Student: How does a binder grip a surface that mixes acidic side chains, exposed greasy ones and a glycine-rich loop offering mostly backbone? That is the problem posed by this cysteine-rich CPCC domain-containing protein from Alphaproteobacteria.

The target sequence is: MDQFLFACPCCQFPTLSERGSYDICTICWWEDDGQDNETANQVWGGPNGPYSLARARTNFKRHGHMYDVGKGIDVVENPSRARKELLRYVDSVESAAKIELELLFRLLEKERLSR

The starting minibinder, 94 residues long, is: SLEEAEEKFEKLRDKLKKDFENFKGKDFNKFEEFLEKSFEEFAKSFGLEKDEKLKEKVELLLDKYPNNPEYSNEEIFEFFLQMLEAFVERKFKQ

This is the structural model for those sequences.
Amino acid sequence: MDQFLFACPCCQFPTLSERGSYDICTICWWEDDGQDNETANQVWGGPNGPYSLARARTNFKRHGHMYDVGKGIDVVENPSRARKELLRYVDSVESAAKIELELLFRLLEKERLSR
Amino acid sequence: SLEEAEEKFEKLRDKLKKDFENFKGKDFNKFEEFLEKSFEEFAKSFGLEKDEKLKEKVELLLDKYPNNPEYSNEEIFEFFLQMLEAFVERKFKQ
């Protein structure tokens, strides 16, 4: 059974089961508290700490997660082989229309098991 | 119903907040255990002990927050409660 997934507002990959429900994207590690384009420059201070969505998006584009370099959780600062493989695929995707969902979910599951 | 689930969560939240006030002494190394026990109580109360999606959300929270120096235990506990509340609203919607 396929579950419809929403795009994470930080990385745009379909990792969220619902918007605004505090789901954590396991690609970029942004927690979806409901922020989107209109609020992207604001720092809301909750579970995403000092990061605005805009800053998280910039960080994601630069190094594959929401945090400043050296300020992230262990998963992103000491990535497993599985996470490196996931990010290699993620970096290769130029648009949402070109996401290969079966491959993405297989990489996400492999990364989950490595944690 | 959603209304019944929300009322039940409000009572559980109050109980868990009282538990946290009793916990928040110097025993910081046991905070992850406190969250796990609180989750187990939540899951039992709502009949969700076997809900795999909920288990994954709790595992992610435990990977993201505990031992993160940017957040106090109080802040992490509030994030934990926010996630549980959102899960109740989604699970029992309609």

Tutor: Its third and fourth helices face the target's Ile24 and Trp29, the acidic Glu18, Asp23 and Glu31, and the loop around Pro47. All structures and binding effects here come from computation, not measurement.

Student: The first candidate is Asp63→Gln. The binder's Asp63, in helix 3, forms a salt bridge with target Arg115. Verdict on the edit?

Tutor: Beneficial, by prediction. Gln63 hydrogen-bonds to target Arg115 and lies against both it and Trp29, while binder Lys64 gains a hydrogen bond to target Asn48. A longer, neutral side chain probably suits the neighboring aromatic ring better. This becomes the running best.

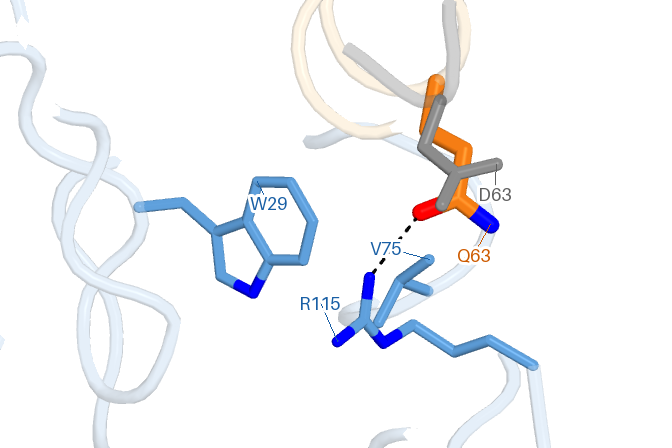
Asp63→Gln near target Trp29 and Arg115, with the old side chain gray, the new one orange and target residues blue. In every panel, a dashed line is a polar contact in that particular model; the text goes by what most predictions agree on, which may be fewer bonds.

Student: Binder Tyr65, also in helix 3, hydrogen-bonds to target Glu31 and the backbone of Pro47, and rests against that proline. Would Tyr65→His hurt binding?

Tutor: No, likely no real effect. Histidine loses the backbone bond but keeps the other contacts, which may be enough. The running best keeps tyrosine.

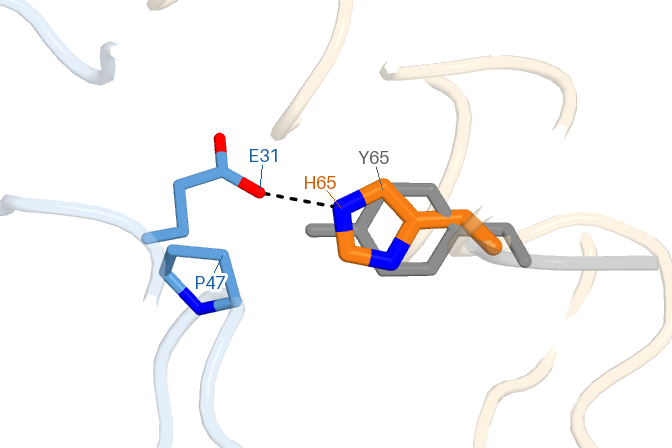
Tyr65→His beside target Glu31 and Pro47.

Student: Binder Phe79, in helix 4, covers target Gly46 and Pro47. Is predicted binding stronger or weaker with Phe79→Val?

Tutor: Much weaker, so Phe79 stays. Valine still touches both residues, so the contacts don't explain the drop. Its branching near the backbone may sit poorly in this helix.

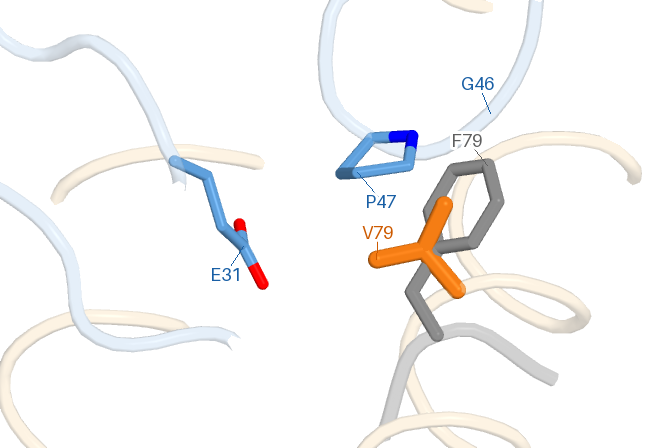
Phe79→Val with target Glu31, Gly46 and Pro47.

Student: Binder Tyr71, in a loop, hydrogen-bonds to the backbone of target Pro47 and Gly49 and leans on Gly49. Met83, in helix 4, only grazes target Tyr22. Verdict on Tyr71→Phe with Met83→Ala?

Tutor: Predicted to be beneficial, and both enter the running best. Phe71 gives up the hydrogen bonds and lies against target Pro47 and Gly49; Ala83 remains peripheral. Binder Gln82 gains a hydrogen bond to target Tyr22, while Tyr65 loses its backbone bond. The target loop may be content with a nonpolar ring, but neither edit can be credited alone.

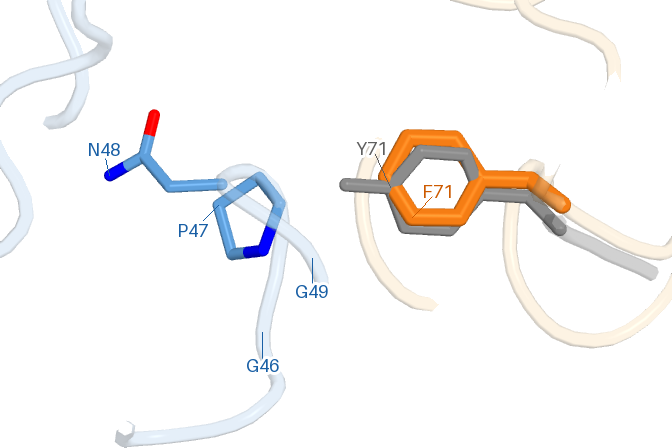
Tyr71→Phe at the target loop from Gly46 to Gly49.

Student: Binder Leu60, in helix 3, nestles among target Ile24, Thr26 and Trp29. Would Leu60→Phe hurt?

Tutor: Yes, it's predicted to hurt. The ring keeps target Ile24 and Thr26 and reaches Arg112, but leaves Trp29. Binder Glu59 also gains a salt bridge to target Arg112, apparently too little to offset a poorer fit. Leucine stays.

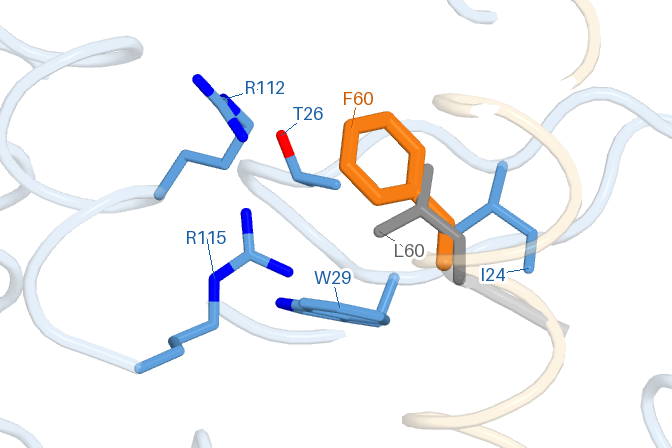
Leu60→Phe among target Ile24, Thr26, Trp29, Arg112 and Arg115.

Student: Its neighbor Leu61 just brushes target Ile24 and Glu31. Stronger or weaker with Leu61→Phe?

Tutor: Weaker in the model, so it is dropped. Phe61 only skims target Ile24, and the hydrogen bonds from binder Gln63 to target Arg115 and binder Gln82 to target Tyr22 disappear. The extra bulk may unsettle its surroundings.

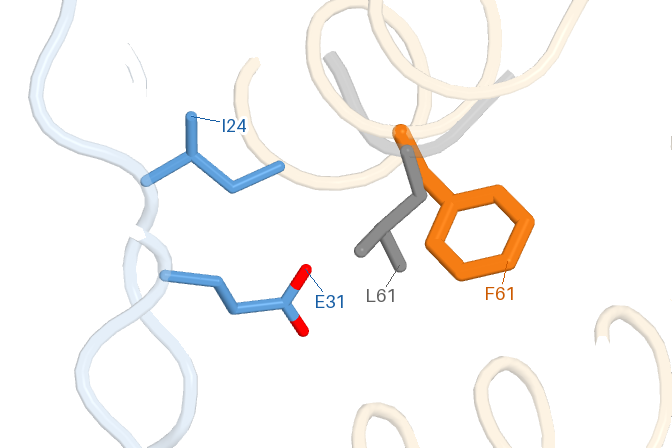
Leu61→Phe near target Ile24 and Glu31.

Student: Binder Tyr65 now hydrogen-bonds to target Glu31 and touches both it and Pro47. Lys93, near the binder's end, forms a salt bridge with target Glu18. Verdict on Tyr65→His with Lys93→Arg?

Tutor: Beneficial, as computed, and both are carried forward. His65 keeps the hydrogen bond and proline contact, Arg93 keeps the salt bridge, and binder Leu61 settles against target Ile24. Arginine's broad charged group may suit the glutamate. Histidine alone was neutral, but in an earlier design, so the credit remains uncertain.

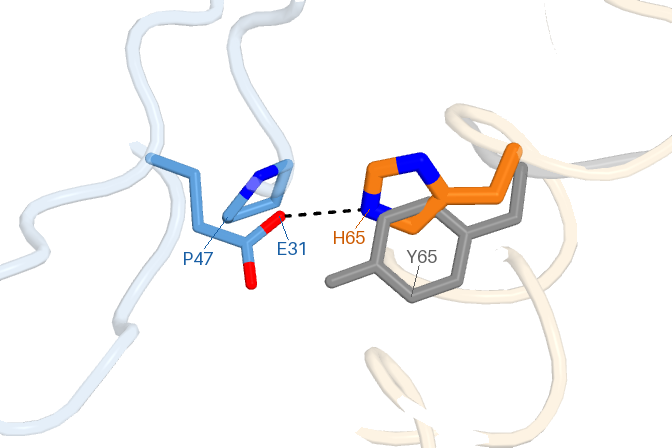
Tyr65→His with target Glu31 and Pro47.

Student: Binder Glu70, in a loop, has no lasting target contact, and Gln82, in helix 4, rests on target Tyr22. Would Glu70→Asn with Gln82→Pro hurt?

Tutor: Yes, it is expected to, and neither is kept. Asn70 grazes target Tyr51 and Lys71, Pro82 still meets target Tyr22, and binder Arg90 loses its hydrogen bond to target Ser17. Proline can strain a helix, but either edit could be responsible.

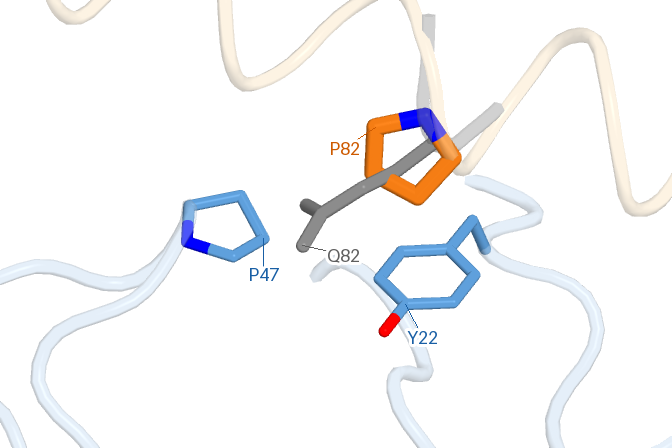
Gln82→Pro near target Tyr22 and Pro47.

Student: Binder Asp14, in helix 1, makes no regular contact with the target. Stronger or weaker with Asp14→Lys?

Tutor: Neither; the predictions are about equal. Lysine stays clear of the target too, which probably makes the charge reversal unimportant. The running best is unchanged.

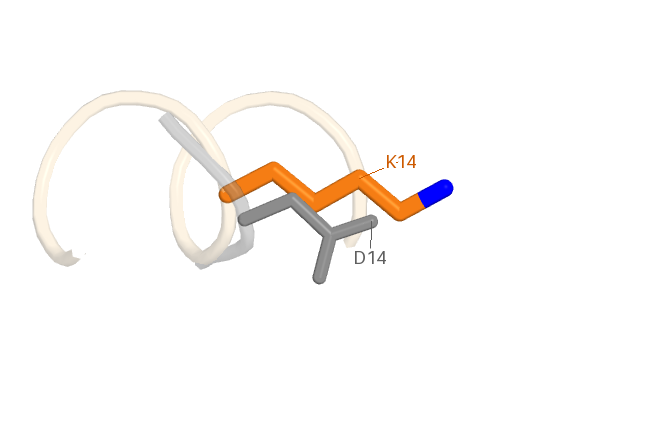
Asp14→Lys, with no target residue close enough to draw.

Student: Binder Arg90, in helix 4, hydrogen-bonds to target Ser17, lies along Glu18 and forms a salt bridge with Asp23. Verdict on Arg90→Lys?

Tutor: Neutral, by prediction. Lysine retains target Ser17 and Glu18 but misses the salt bridge, suggesting that bridge is dispensable. Arginine remains in the running best.

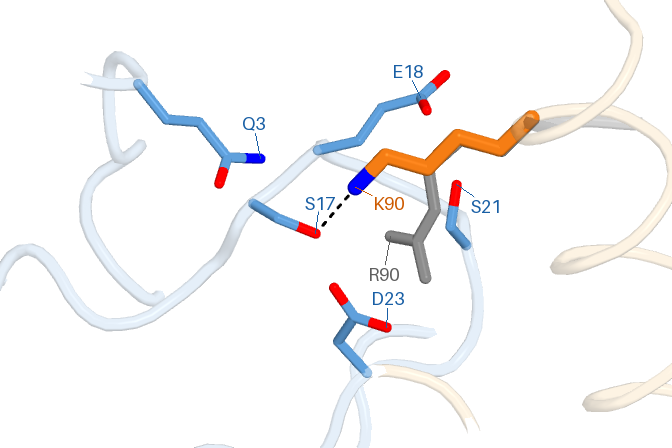
Arg90→Lys among target Ser17, Glu18, Ser21 and Asp23.

Student: Would Arg90→Lys hurt if paired with Glu3→Lys? Binder Glu3 sits in helix 1, off the interface.

Tutor: No, likely no real effect, and neither is adopted. Lys3 stays off the interface, while Lys90 this time keeps all of arginine's partners, including target Asp23. Either basic residue seems to serve.

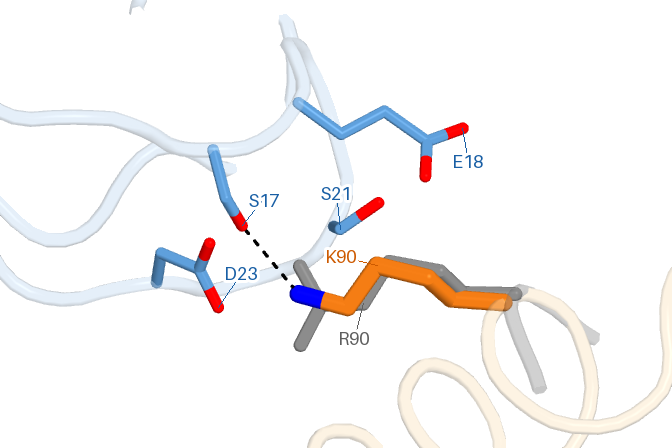
Arg90→Lys with target Ser17, Glu18, Ser21 and Asp23.

Student: Binder Phe79 still covers target Gly46 and Pro47, and Gln82 meets target Tyr22. Stronger or weaker with Phe79→Asn plus Gln82→Pro?

Tutor: Neither; about equal in the model, so the running best stands. Asn79 touches only target Pro47, and Pro82 keeps Tyr22. The contacts don't explain why this pair is tolerated when valine was so costly. Evidently position 79 doesn't always need a ring, nor is proline at 82 always harmful.

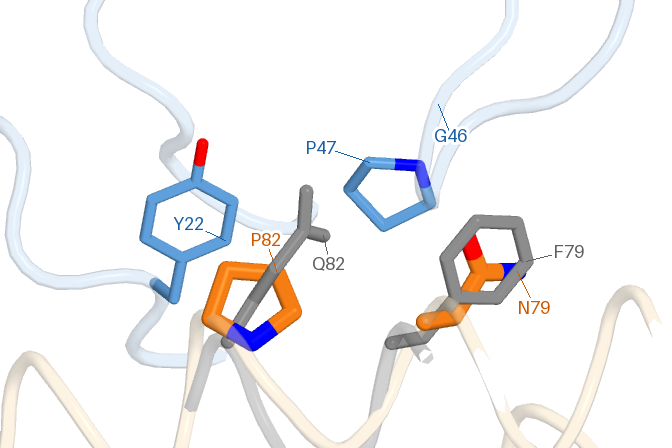
Phe79→Asn and Gln82→Pro near target Tyr22, Gly46 and Pro47.

Student: Binder Leu61 now sits against target Ile24, with Gln82 on target Tyr22. Verdict on Leu61→Phe with Gln82→Lys?

Tutor: Predicted to be strongly detrimental, so both are discarded. The binder shifts: Phe61 grazes target Gly46, and Lys82 hydrogen-bonds to the backbone of target Trp44. Binder Leu60 leaves target Ile24, and binder Lys57 trades target Asp23 for Glu31. Phe61 was unfavorable before, and the lysine may compound that by encouraging another pose.

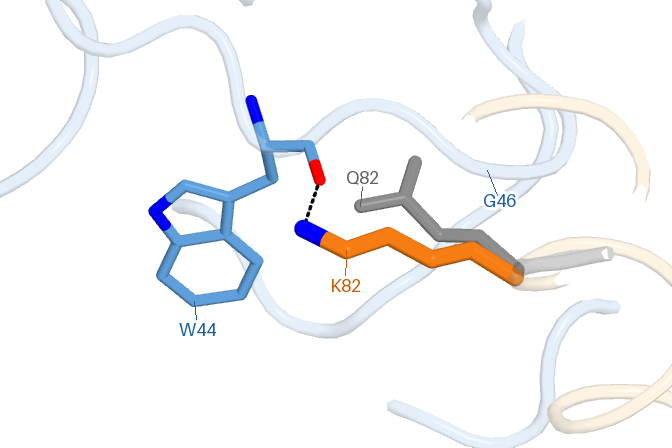
Gln82→Lys near target Trp44 and Gly46, with the old binder laid onto the new pose.

Student: Binder Lys64, in helix 3, lies across target Ile24 and Trp29 and hydrogen-bonds to Asn48 and the Trp29 backbone. Would Lys64→Glu hurt, together with Arg90→Lys beside target Ser17, Glu18 and Asp23?

Tutor: Yes, it's predicted to hurt badly, and no reliable binding arrangement emerges. Arg90→Lys alone was neutral, which points to Glu64. Glutamate cannot donate lysine's hydrogen bonds and would bring negative charge near target Glu31. The running best stays.

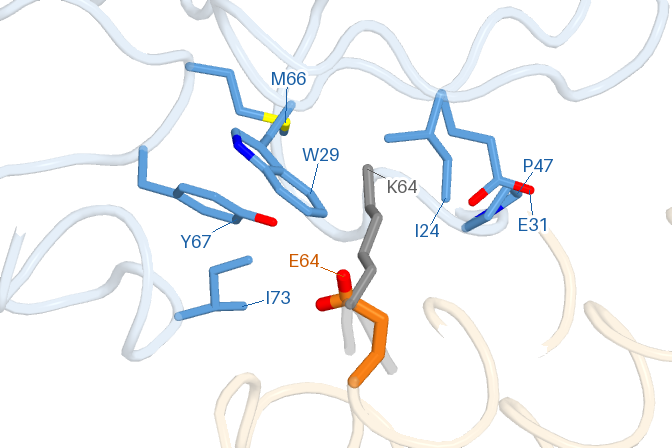
Lys64→Glu laid onto the earlier design's pose, near target Ile24, Trp29 and Glu31.

Student: Binder Lys53, in helix 3, hydrogen-bonds to target Gln3. Stronger or weaker with Lys53→Glu plus Lys64→Tyr, at the Ile24 and Trp29 patch of the target?

Tutor: Far weaker by prediction, with no trustworthy placement, so neither is kept. Tyrosine may be too bulky for lysine's slot, and the pair removes positive charge facing an acidic site. Their effects can't be separated.

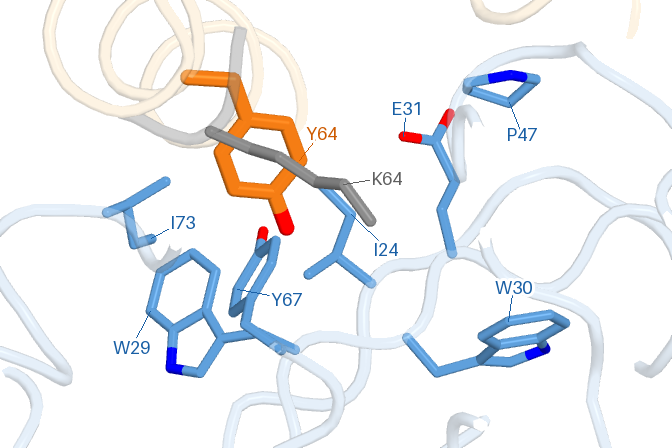
Lys64→Tyr laid onto the earlier design's pose, near target Ile24, Trp29, Glu31 and Tyr67.

Student: Verdict on Lys64→Asp with Arg90→Tyr? These replace the binder's contacts around target Trp29 and around target Glu18, respectively.

Tutor: Severely detrimental, as modelled, and rejected. The complex is too uncertain to read contacts from. Aspartate lacks lysine's reach and charge, fitting the other losses at 64, though Tyr90 may contribute.

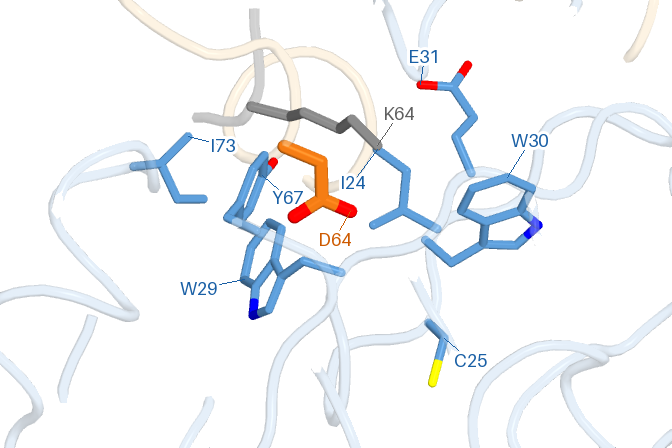
Lys64→Asp laid onto the earlier design's pose, near target Ile24, Trp29 and Glu31.

Student: Binder Leu60 touches target Ile24, Thr26 and Trp29, and Arg93 pairs with target Glu18. Would Leu60→Ile with Arg93→Tyr hurt?

Tutor: Yes, a large loss is predicted, so both original residues stay. Ile60 loses target Thr26, Tyr93 finds no lasting partner, and binder Gln63 loses its hydrogen bond to target Arg115. The altered shape, the missing salt bridge or both could be responsible.

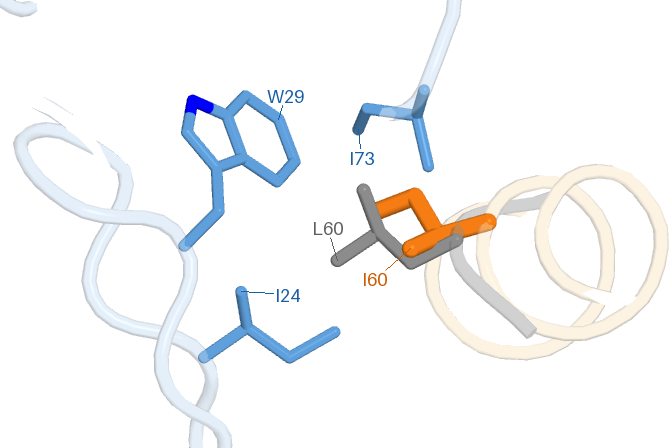
Leu60→Ile near target Ile24, Trp29 and Ile73, with the old binder laid onto the new pose.

Student: With binder Leu60 in that same patch and Phe71 against target Pro47 and Gly49, is binding stronger or weaker after Leu60→Trp and Phe71→Arg?

Tutor: Much weaker in the prediction, which cannot place the binder with any assurance. Tryptophan may crowd the patch, and arginine removes the ring from the target loop; either could do the damage. Neither is kept.

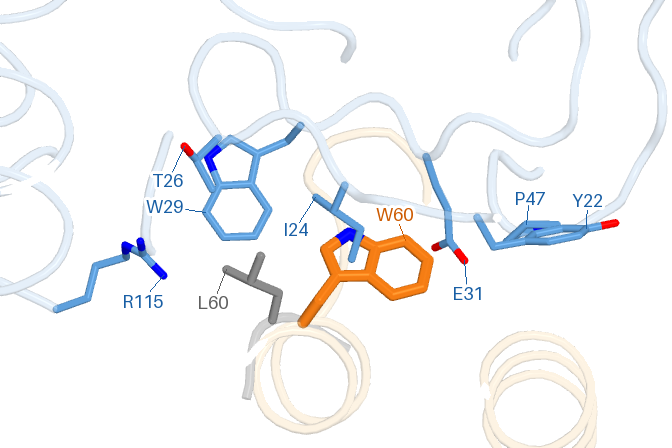
Leu60→Trp laid onto the earlier design's pose, near target Ile24, Thr26 and Trp29.

Student: Which design is best overall?

Tutor: The one carrying Asp63→Gln, Tyr65→His, Tyr71→Phe, Met83→Ala and Lys93→Arg. Its interface is modelled with confidence, and it is predicted to bind far better than the start.

Its sequence is: SLEEAEEKFEKLRDKLKKDFENFKGKDFNKFEEFLEKSFEEFAKSFGLEKDEKLKEKVELLLQKHPNNPEFSNEEIFEFFLQALEAFVERKFRQ

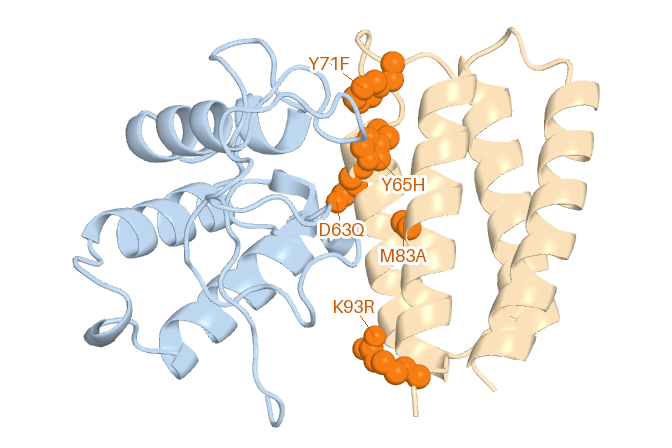
The whole final complex, with the target pale blue, the binder pale orange and side chains that differ from the start as orange spheres.

Student: So what does this target want from a binder?

Tutor: The predictions favor an interface centered on helix 3. Leucine at 60 fits target Ile24, Thr26 and Trp29, with a leucine at 61 alongside. Lysine at 64 offers a long carbon chain for that patch and a charged tip for hydrogen bonds. At 63, neutral glutamine is preferred over aspartate, despite the lost salt bridge.

Around the target's Pro47 loop, the favored design uses phenylalanine at 71 and 79, and at 65 a ring able to hydrogen-bond to target Glu31. Basic residues meet the other acids: binder Lys57 at target Asp23, arginine or lysine at 90, and arginine at 93 by target Glu18. The charge changes tried in helix 1 make little predicted difference.

The predictions argue against aromatic bulk at 60 or 61, valine at 79, and replacing Lys64, especially with an acid. They also caution against giving up the positive charge at 93 or the ring at 71, though that evidence comes only from paired edits.